# Side-chain swaps in a minibinder against a CHC2 zinc finger domain

The binder covered a patch of short strands and adjoining loops on a CHC2 zinc finger domain-containing protein from Pseudomonadota. Nonpolar and aromatic side chains lay in its middle, with polar and charged ones around the edge. All structures and effects on binding described here were computed, not measured.

Target: MARIPDAELQHLKSAVSLVAVIEQQGRQLFKRGKDMTVLCPFHEEKTPSMVITPAKNLYHCFGCNAGGSVLDWVMKTEGLSLRHAVERLRGELGGSPAV

Starting binder, 78 residues: NKRRKLLALAKKLEDTLKNQPEMKDPKDARELRMVIKLLRSGSKKAFREIRRRGKNPDLSFFMKVGKKYVIDFIDAIQ

Predicted starting complex, target first:
Amino acid sequence: MARIPDAELQHLKSAVSLVAVIEQQGRQLFKRGKDMTVLCPFHEEKTPSMVITPAKNLYHCFGCNAGGSVLDWVMKTEGLSLRHAVERLRGELGGSPAV
Amino acid sequence: NKRRKLLALAKKLEDTLKNQPEMKDPKDARELRMVIKLLRSGSKKAFREIRRRGKNPDLSFFMKVGKKYVIDFIDAIQ
């Protein structure tokens, strides 16, 4: 079984925009200057408590303390294993997932 | 139980205070410590103080969102 190189994981985390993935998932981002909020998908809330920091490509939720990279995001929101999440993010860099 | 929920939120915010890079800003850290203390008190005066202090223009966007979450949490459990 081939391991995913640490260098590739670091590359995917920085090269694949978390904001772009969230938008592709159809989630509403609320923009406030350079930073954004979104309703947290991991707990119930009426007001967005998840901060997206595009400069760091990270998220953090004040309601449930969920946080991480775009890799963590797709694993949790799409129910993917690490391997499948890597393939998912590779698809973001290589263009459209289907023809 | 309202009080248990408030204390649980305070505990989560302590974790944020310790772990999040944004808490390196001393103004944000000082404000979050005060919010935690007021949540643990749980009084109506404390909740009013949290709302009043939320208008501080020196707070980062990260901390402004955090305080908005706290205020909405308080409103929801009353």

Helix 4 of the binder laid F61, F62, V65 and Y69 across the patch. From helix 1, K12 and T16 hydrogen-bonded to the target's G63 backbone and N65, respectively, while the binder's loop residue Q20 rested on target H60.

## Trial 1: G66N, Y69F, D72M

Applied to the starting design, these helix 4 swaps were predicted to disfavor binding. Y69 had packed against target S49, F62 and G63, G66 had grazed target F62, and D72 had no steady partner. The variant could not be placed reliably, leaving the cause unclear.

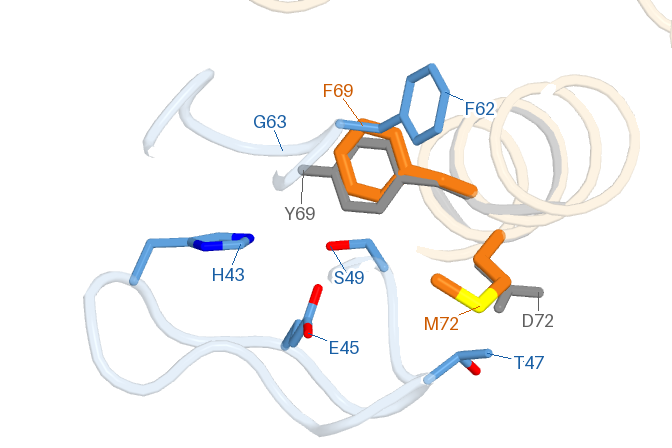
Y69F and D72M, overlaid on the earlier pose near target S49, F62 and G63, with old side chains gray, new ones orange and target residues blue. Each close-up shows one of several predicted models, with close polar atoms joined by dashes; the text goes by what most predictions agree on, which may be fewer bonds.

## Trial 2: F61L, V65T, D72V

Predicted binding by this variant trailed that of the starting design. F61 had covered target R32, D35, M36, T37 and V51, and V65 had met T37, S49 and V51. No dependable pose emerged, but threonine may have brought an unwelcome hydroxyl near the target's nonpolar V51.

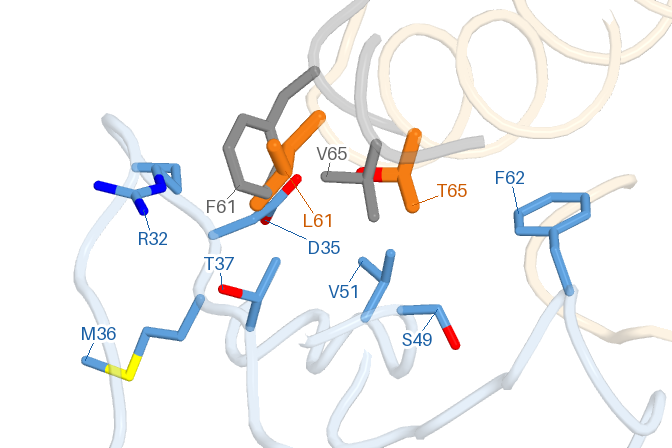
F61L and V65T near target R32, D35, T37 and V51.

## Trial 3: L13H, Y69F

Carrying L13H and Y69F, the binder was impaired in modelled binding. L13, in helix 1, had only brushed target F62, and the new contacts were uncertain. Both variants containing Y69F had now lost ground, hinting at a role for the hydroxyl without isolating it.

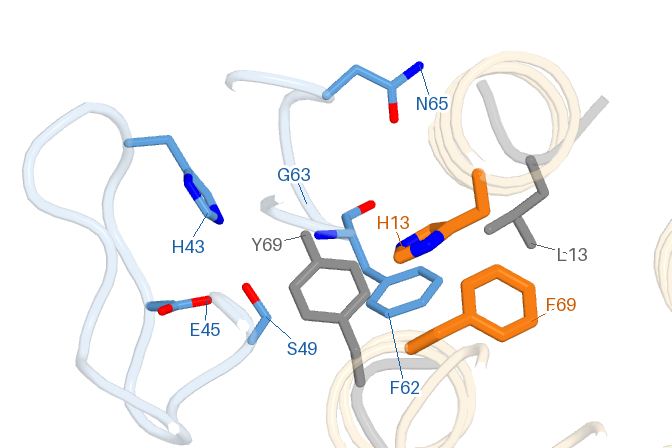
Y69F and L13H, overlaid on the earlier pose near target S49, F62 and N65.

## Trial 4: Y69W

The expected effect of Y69W on affinity was detrimental, and the pose became uncertain. Aromatic character alone was evidently not enough: tyrosine's particular shape and polar tip probably suited the loop surface at target S49, F62 and G63.

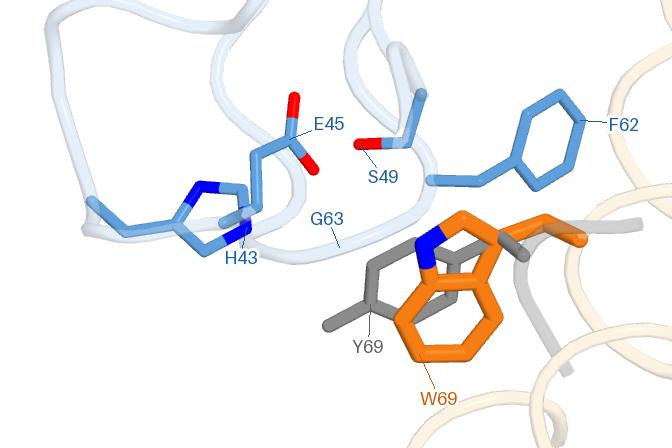
Y69W near target S49, F62 and G63.

## Trial 5: Q20F, F62Y, G66L

In the modelled complex, this variant bound less favorably than the starting design. Binder F62 had packed against target V51, H60 and F62, and Q20 also against H60. All three swaps added bulk, but without a trustworthy pose none could be singled out.

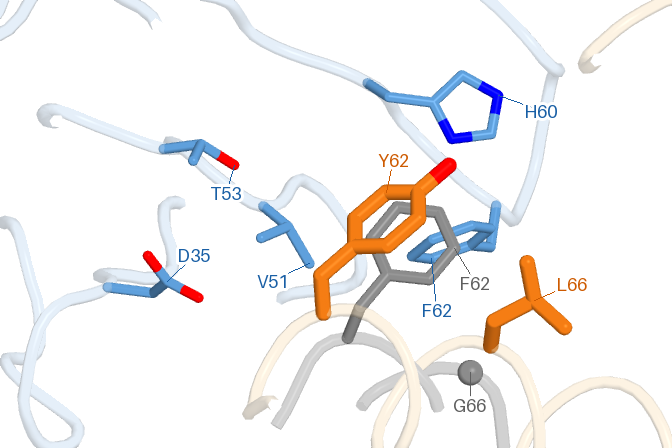
F62Y and G66L near target V51, H60 and F62.

## Trial 6: E22P

Binding after E22P was predicted to be reduced. The binder's E22, in a loop, had barely reached target T53 and K56, too little contact to explain the result. The variant's placement was unresolved, though proline may have restricted the loop unfavorably.

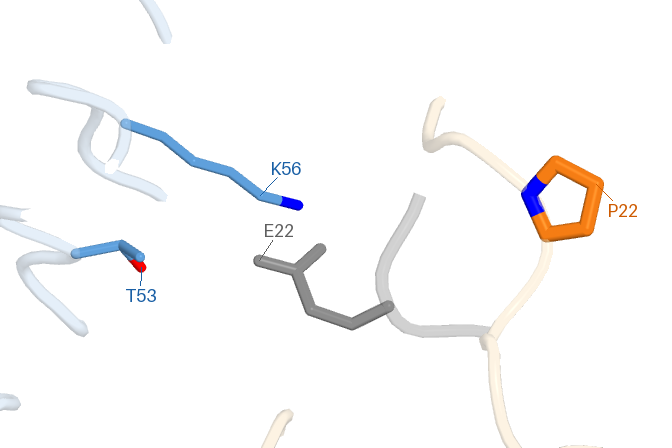
E22P, overlaid on the earlier pose near target T53 and K56.

## Trial 7: Q20F, G66L

Applied together, Q20F and G66L disfavored computed binding and left the pose in doubt. The loss in trial 5 therefore did not require F62Y. Either a ring beside target H60 or a leucine beside target F62 may have crowded the interface.

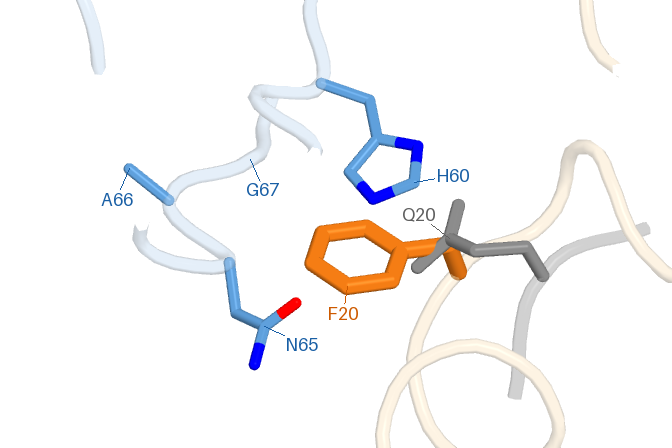
Q20F near target H60 and N65.

## Trial 8: E22Q, G54A, F61D

Predicted binding by this variant surpassed that of the starting design, making it the best design so far. D61 gave up phenylalanine's broad packing but hydrogen-bonded to the target's K34 backbone and touched D35, despite their like charges. A small polar residue plausibly suited this charged edge.

Binder V65 gained contact with target R32, and Q22 lightly touched target L58 and H60 as well as T53 and K56. A54, in helix 3, made no steady contact. All three swaps were carried forward and shared the credit.

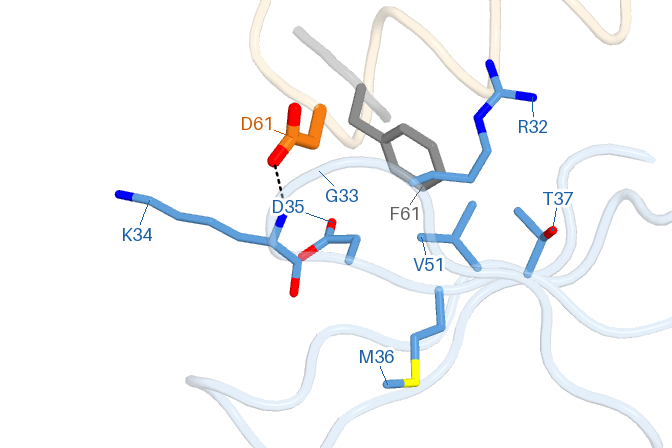
F61D near target R32, K34 and D35.

## Trial 9: G66I, Y69H, D72Y

Carrying these swaps, the binder was severely impaired in predicted binding relative to the best design so far. They replaced Y69 with a smaller ring and enlarged two residues that had only skimmed target F62 and T47. The resulting pose was too uncertain to separate these effects.

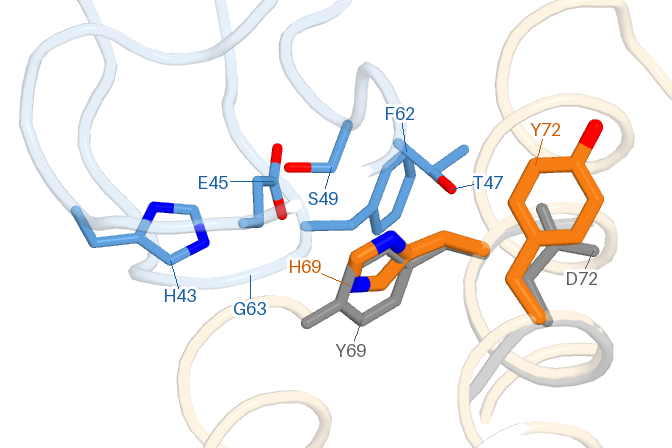
Y69H and D72Y, overlaid on the earlier pose near target T47, S49 and F62.

## Trial 10: D15E, D61A

The expected effect of this pair on affinity was detrimental, and no reliable pose was found. D15, in helix 1, had just reached target N65. Alanine could not reproduce D61's side-chain hydrogen bonding at target K34, a plausible cost, although D15E may also have mattered.

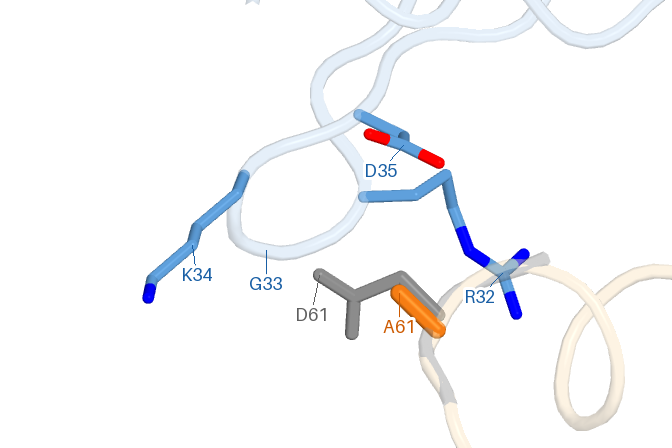
D61A, overlaid on the earlier pose near target R32, K34 and D35.

## Trial 11: L13I, T16R, Y69L

In the modelled complex, this variant bound far less favorably than the best design so far and had no settled position. T16 had packed on target H60 while hydrogen-bonding to N65, a close fit that a long arginine might not keep. Leucine also removed the ring at binder position 69.

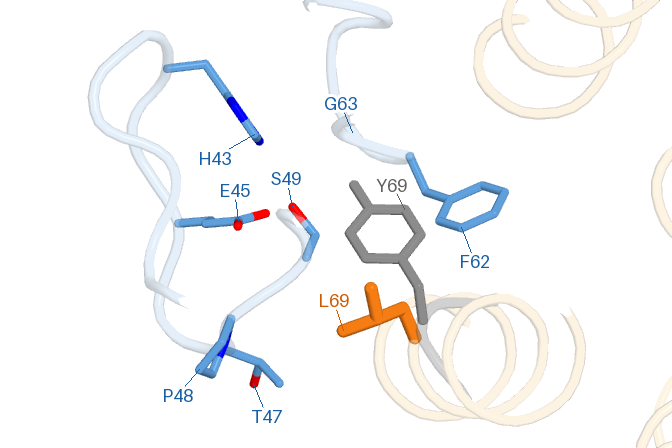
Y69L, overlaid on the earlier pose near target S49, F62 and G63.

## Trial 12: D61E, V65W, Y69V

Binding after these swaps was predicted to be greatly reduced. Three contact residues of helix 4 changed size at once, and their new contacts were unresolved. Tryptophan may have overfilled the space V65 occupied against target R32, T37 and V51.

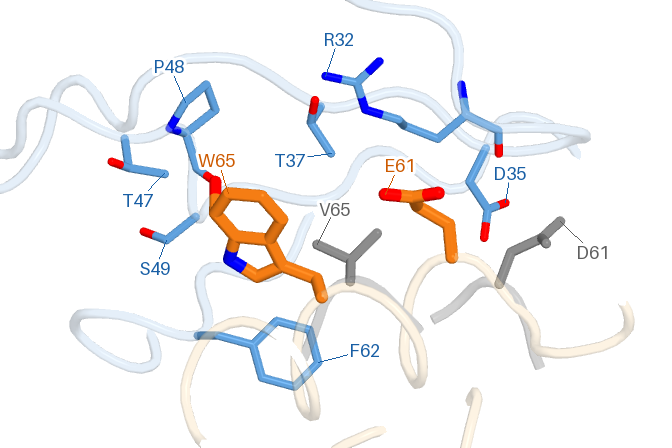
V65W and D61E near target R32, D35 and T37.

## Trial 13: F62V

Applied to the best design so far, F62V disfavored computed binding. The pose was uncertain, but valine was probably too short to span target V51, H60 and F62 as the ring had done.

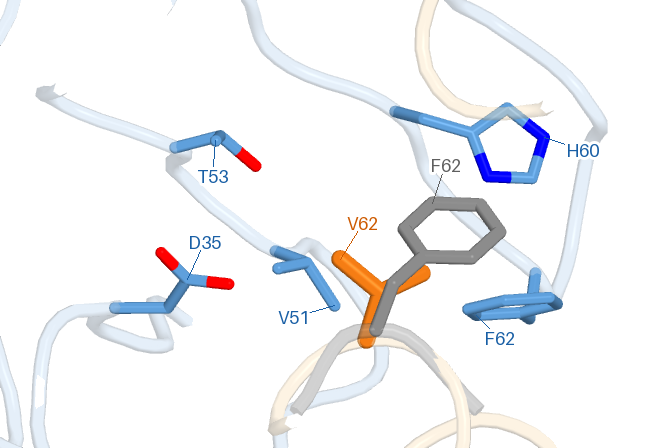
F62V near target V51, H60 and F62.

## Trial 14: F62G

Predicted binding by the F62G variant fell far behind that of the best design so far, again without a credible pose. Removing the side chain cost more than shortening it, consistent with lost central packing, though glycine can also destabilize a helix.

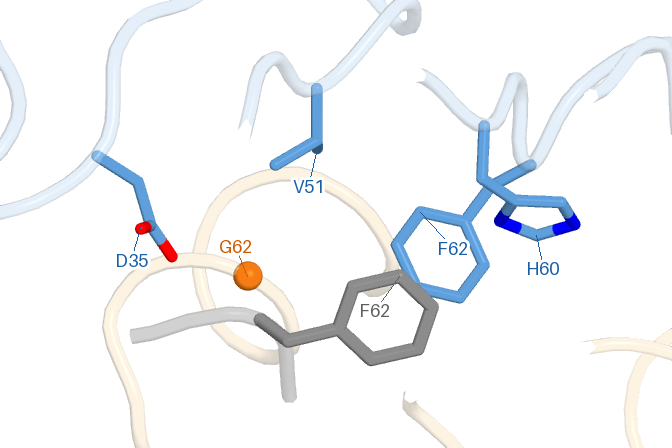
F62G near target V51, H60 and F62.

## Trial 15: F62I, G66M

Carrying F62I and G66M, the binder was impaired in modelled binding and could not be positioned with confidence. Isoleucine kept position 62 nonpolar but lacked a flat face for the target's H60 and F62 rings. Methionine at binder position 66 may have added to the loss.

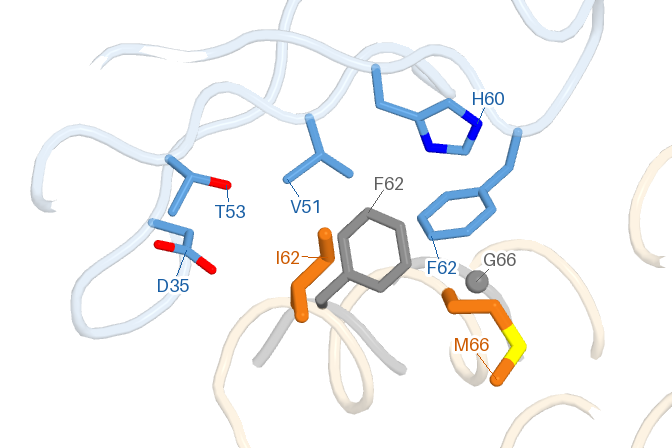
F62I and G66M near target V51, H60 and F62.

## Trial 16: K67I

The expected effect of K67I on affinity was beneficial, and the swap joined the best design so far. Neither side chain at this helix 4 position touched the target steadily, so direct contact did not explain the gain. Binder V65 newly packed against target F62, perhaps because the helix sat differently.

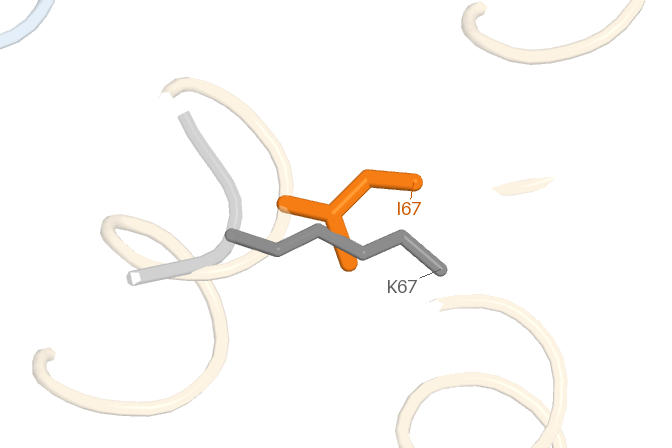
K67I, with no target residue close enough to be drawn.

## Trial 17: D28N, F62Y

In the modelled complex, this variant bound far more favorably than the best design so far, and both swaps were kept. Y62 retained the packing on target V51, H60 and F62 and a backbone hydrogen bond to D35, and added a hydrogen bond to H60. That made tyrosine the likelier contributor, since position 28, in helix 2, had no steady contact, but the swaps were not separated.

Binder Q20 gained a hydrogen bond to the target's N65 backbone, and D61 packed on target R32 while easing its charge clash with D35. A backbone hydrogen bond between binder K12 and target N65 disappeared, as did V65's contact with target F62.

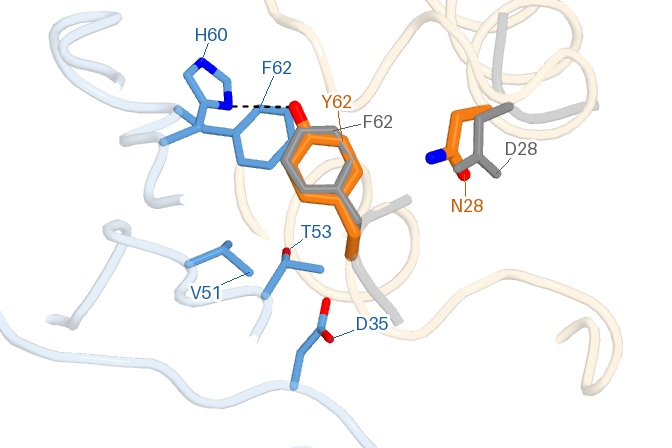
F62Y and D28N, with target D35, V51, H60 and F62 drawn.

## The resulting design

The best design overall carried E22Q, D28N, G54A, F61D, F62Y and K67I. Its predicted binding was far better than the starting design's, and its interface was modelled with confidence.

Final binder: NKRRKLLALAKKLEDTLKNQPQMKDPKNARELRMVIKLLRSGSKKAFREIRRRAKNPDLSDYMKVGIKYVIDFIDAIQ

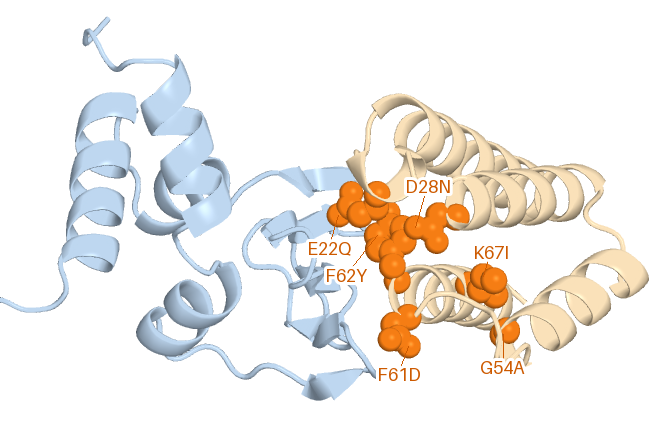
The final complex, with the target pale blue, the binder pale orange and side chains that differ from the start as orange spheres.

## What this target wants from a binder

The predictions favored an aromatic ring at binder position 62 against target V51, H60 and F62, with tyrosine also able to hydrogen-bond to H60. Along the same helix, they favored aspartate at 61 by the target's K34 backbone, a compact valine at 65 over T37 and V51, and tyrosine at 69 against S49, F62 and G63. The binder's polar K12, D15, T16 and Q20 hydrogen-bonded to target G63 and N65, while its P21 and Q22 rested on target L58. Isoleucine was preferred to lysine at 67, away from direct contact.

The predictions argued most directly against valine or glycine at binder position 62, tryptophan at 69 and proline at 22. Every variant that enlarged G66 or otherwise replaced V65 or Y69 also fared worse, but those swaps came in combinations, so they warrant a softer caution.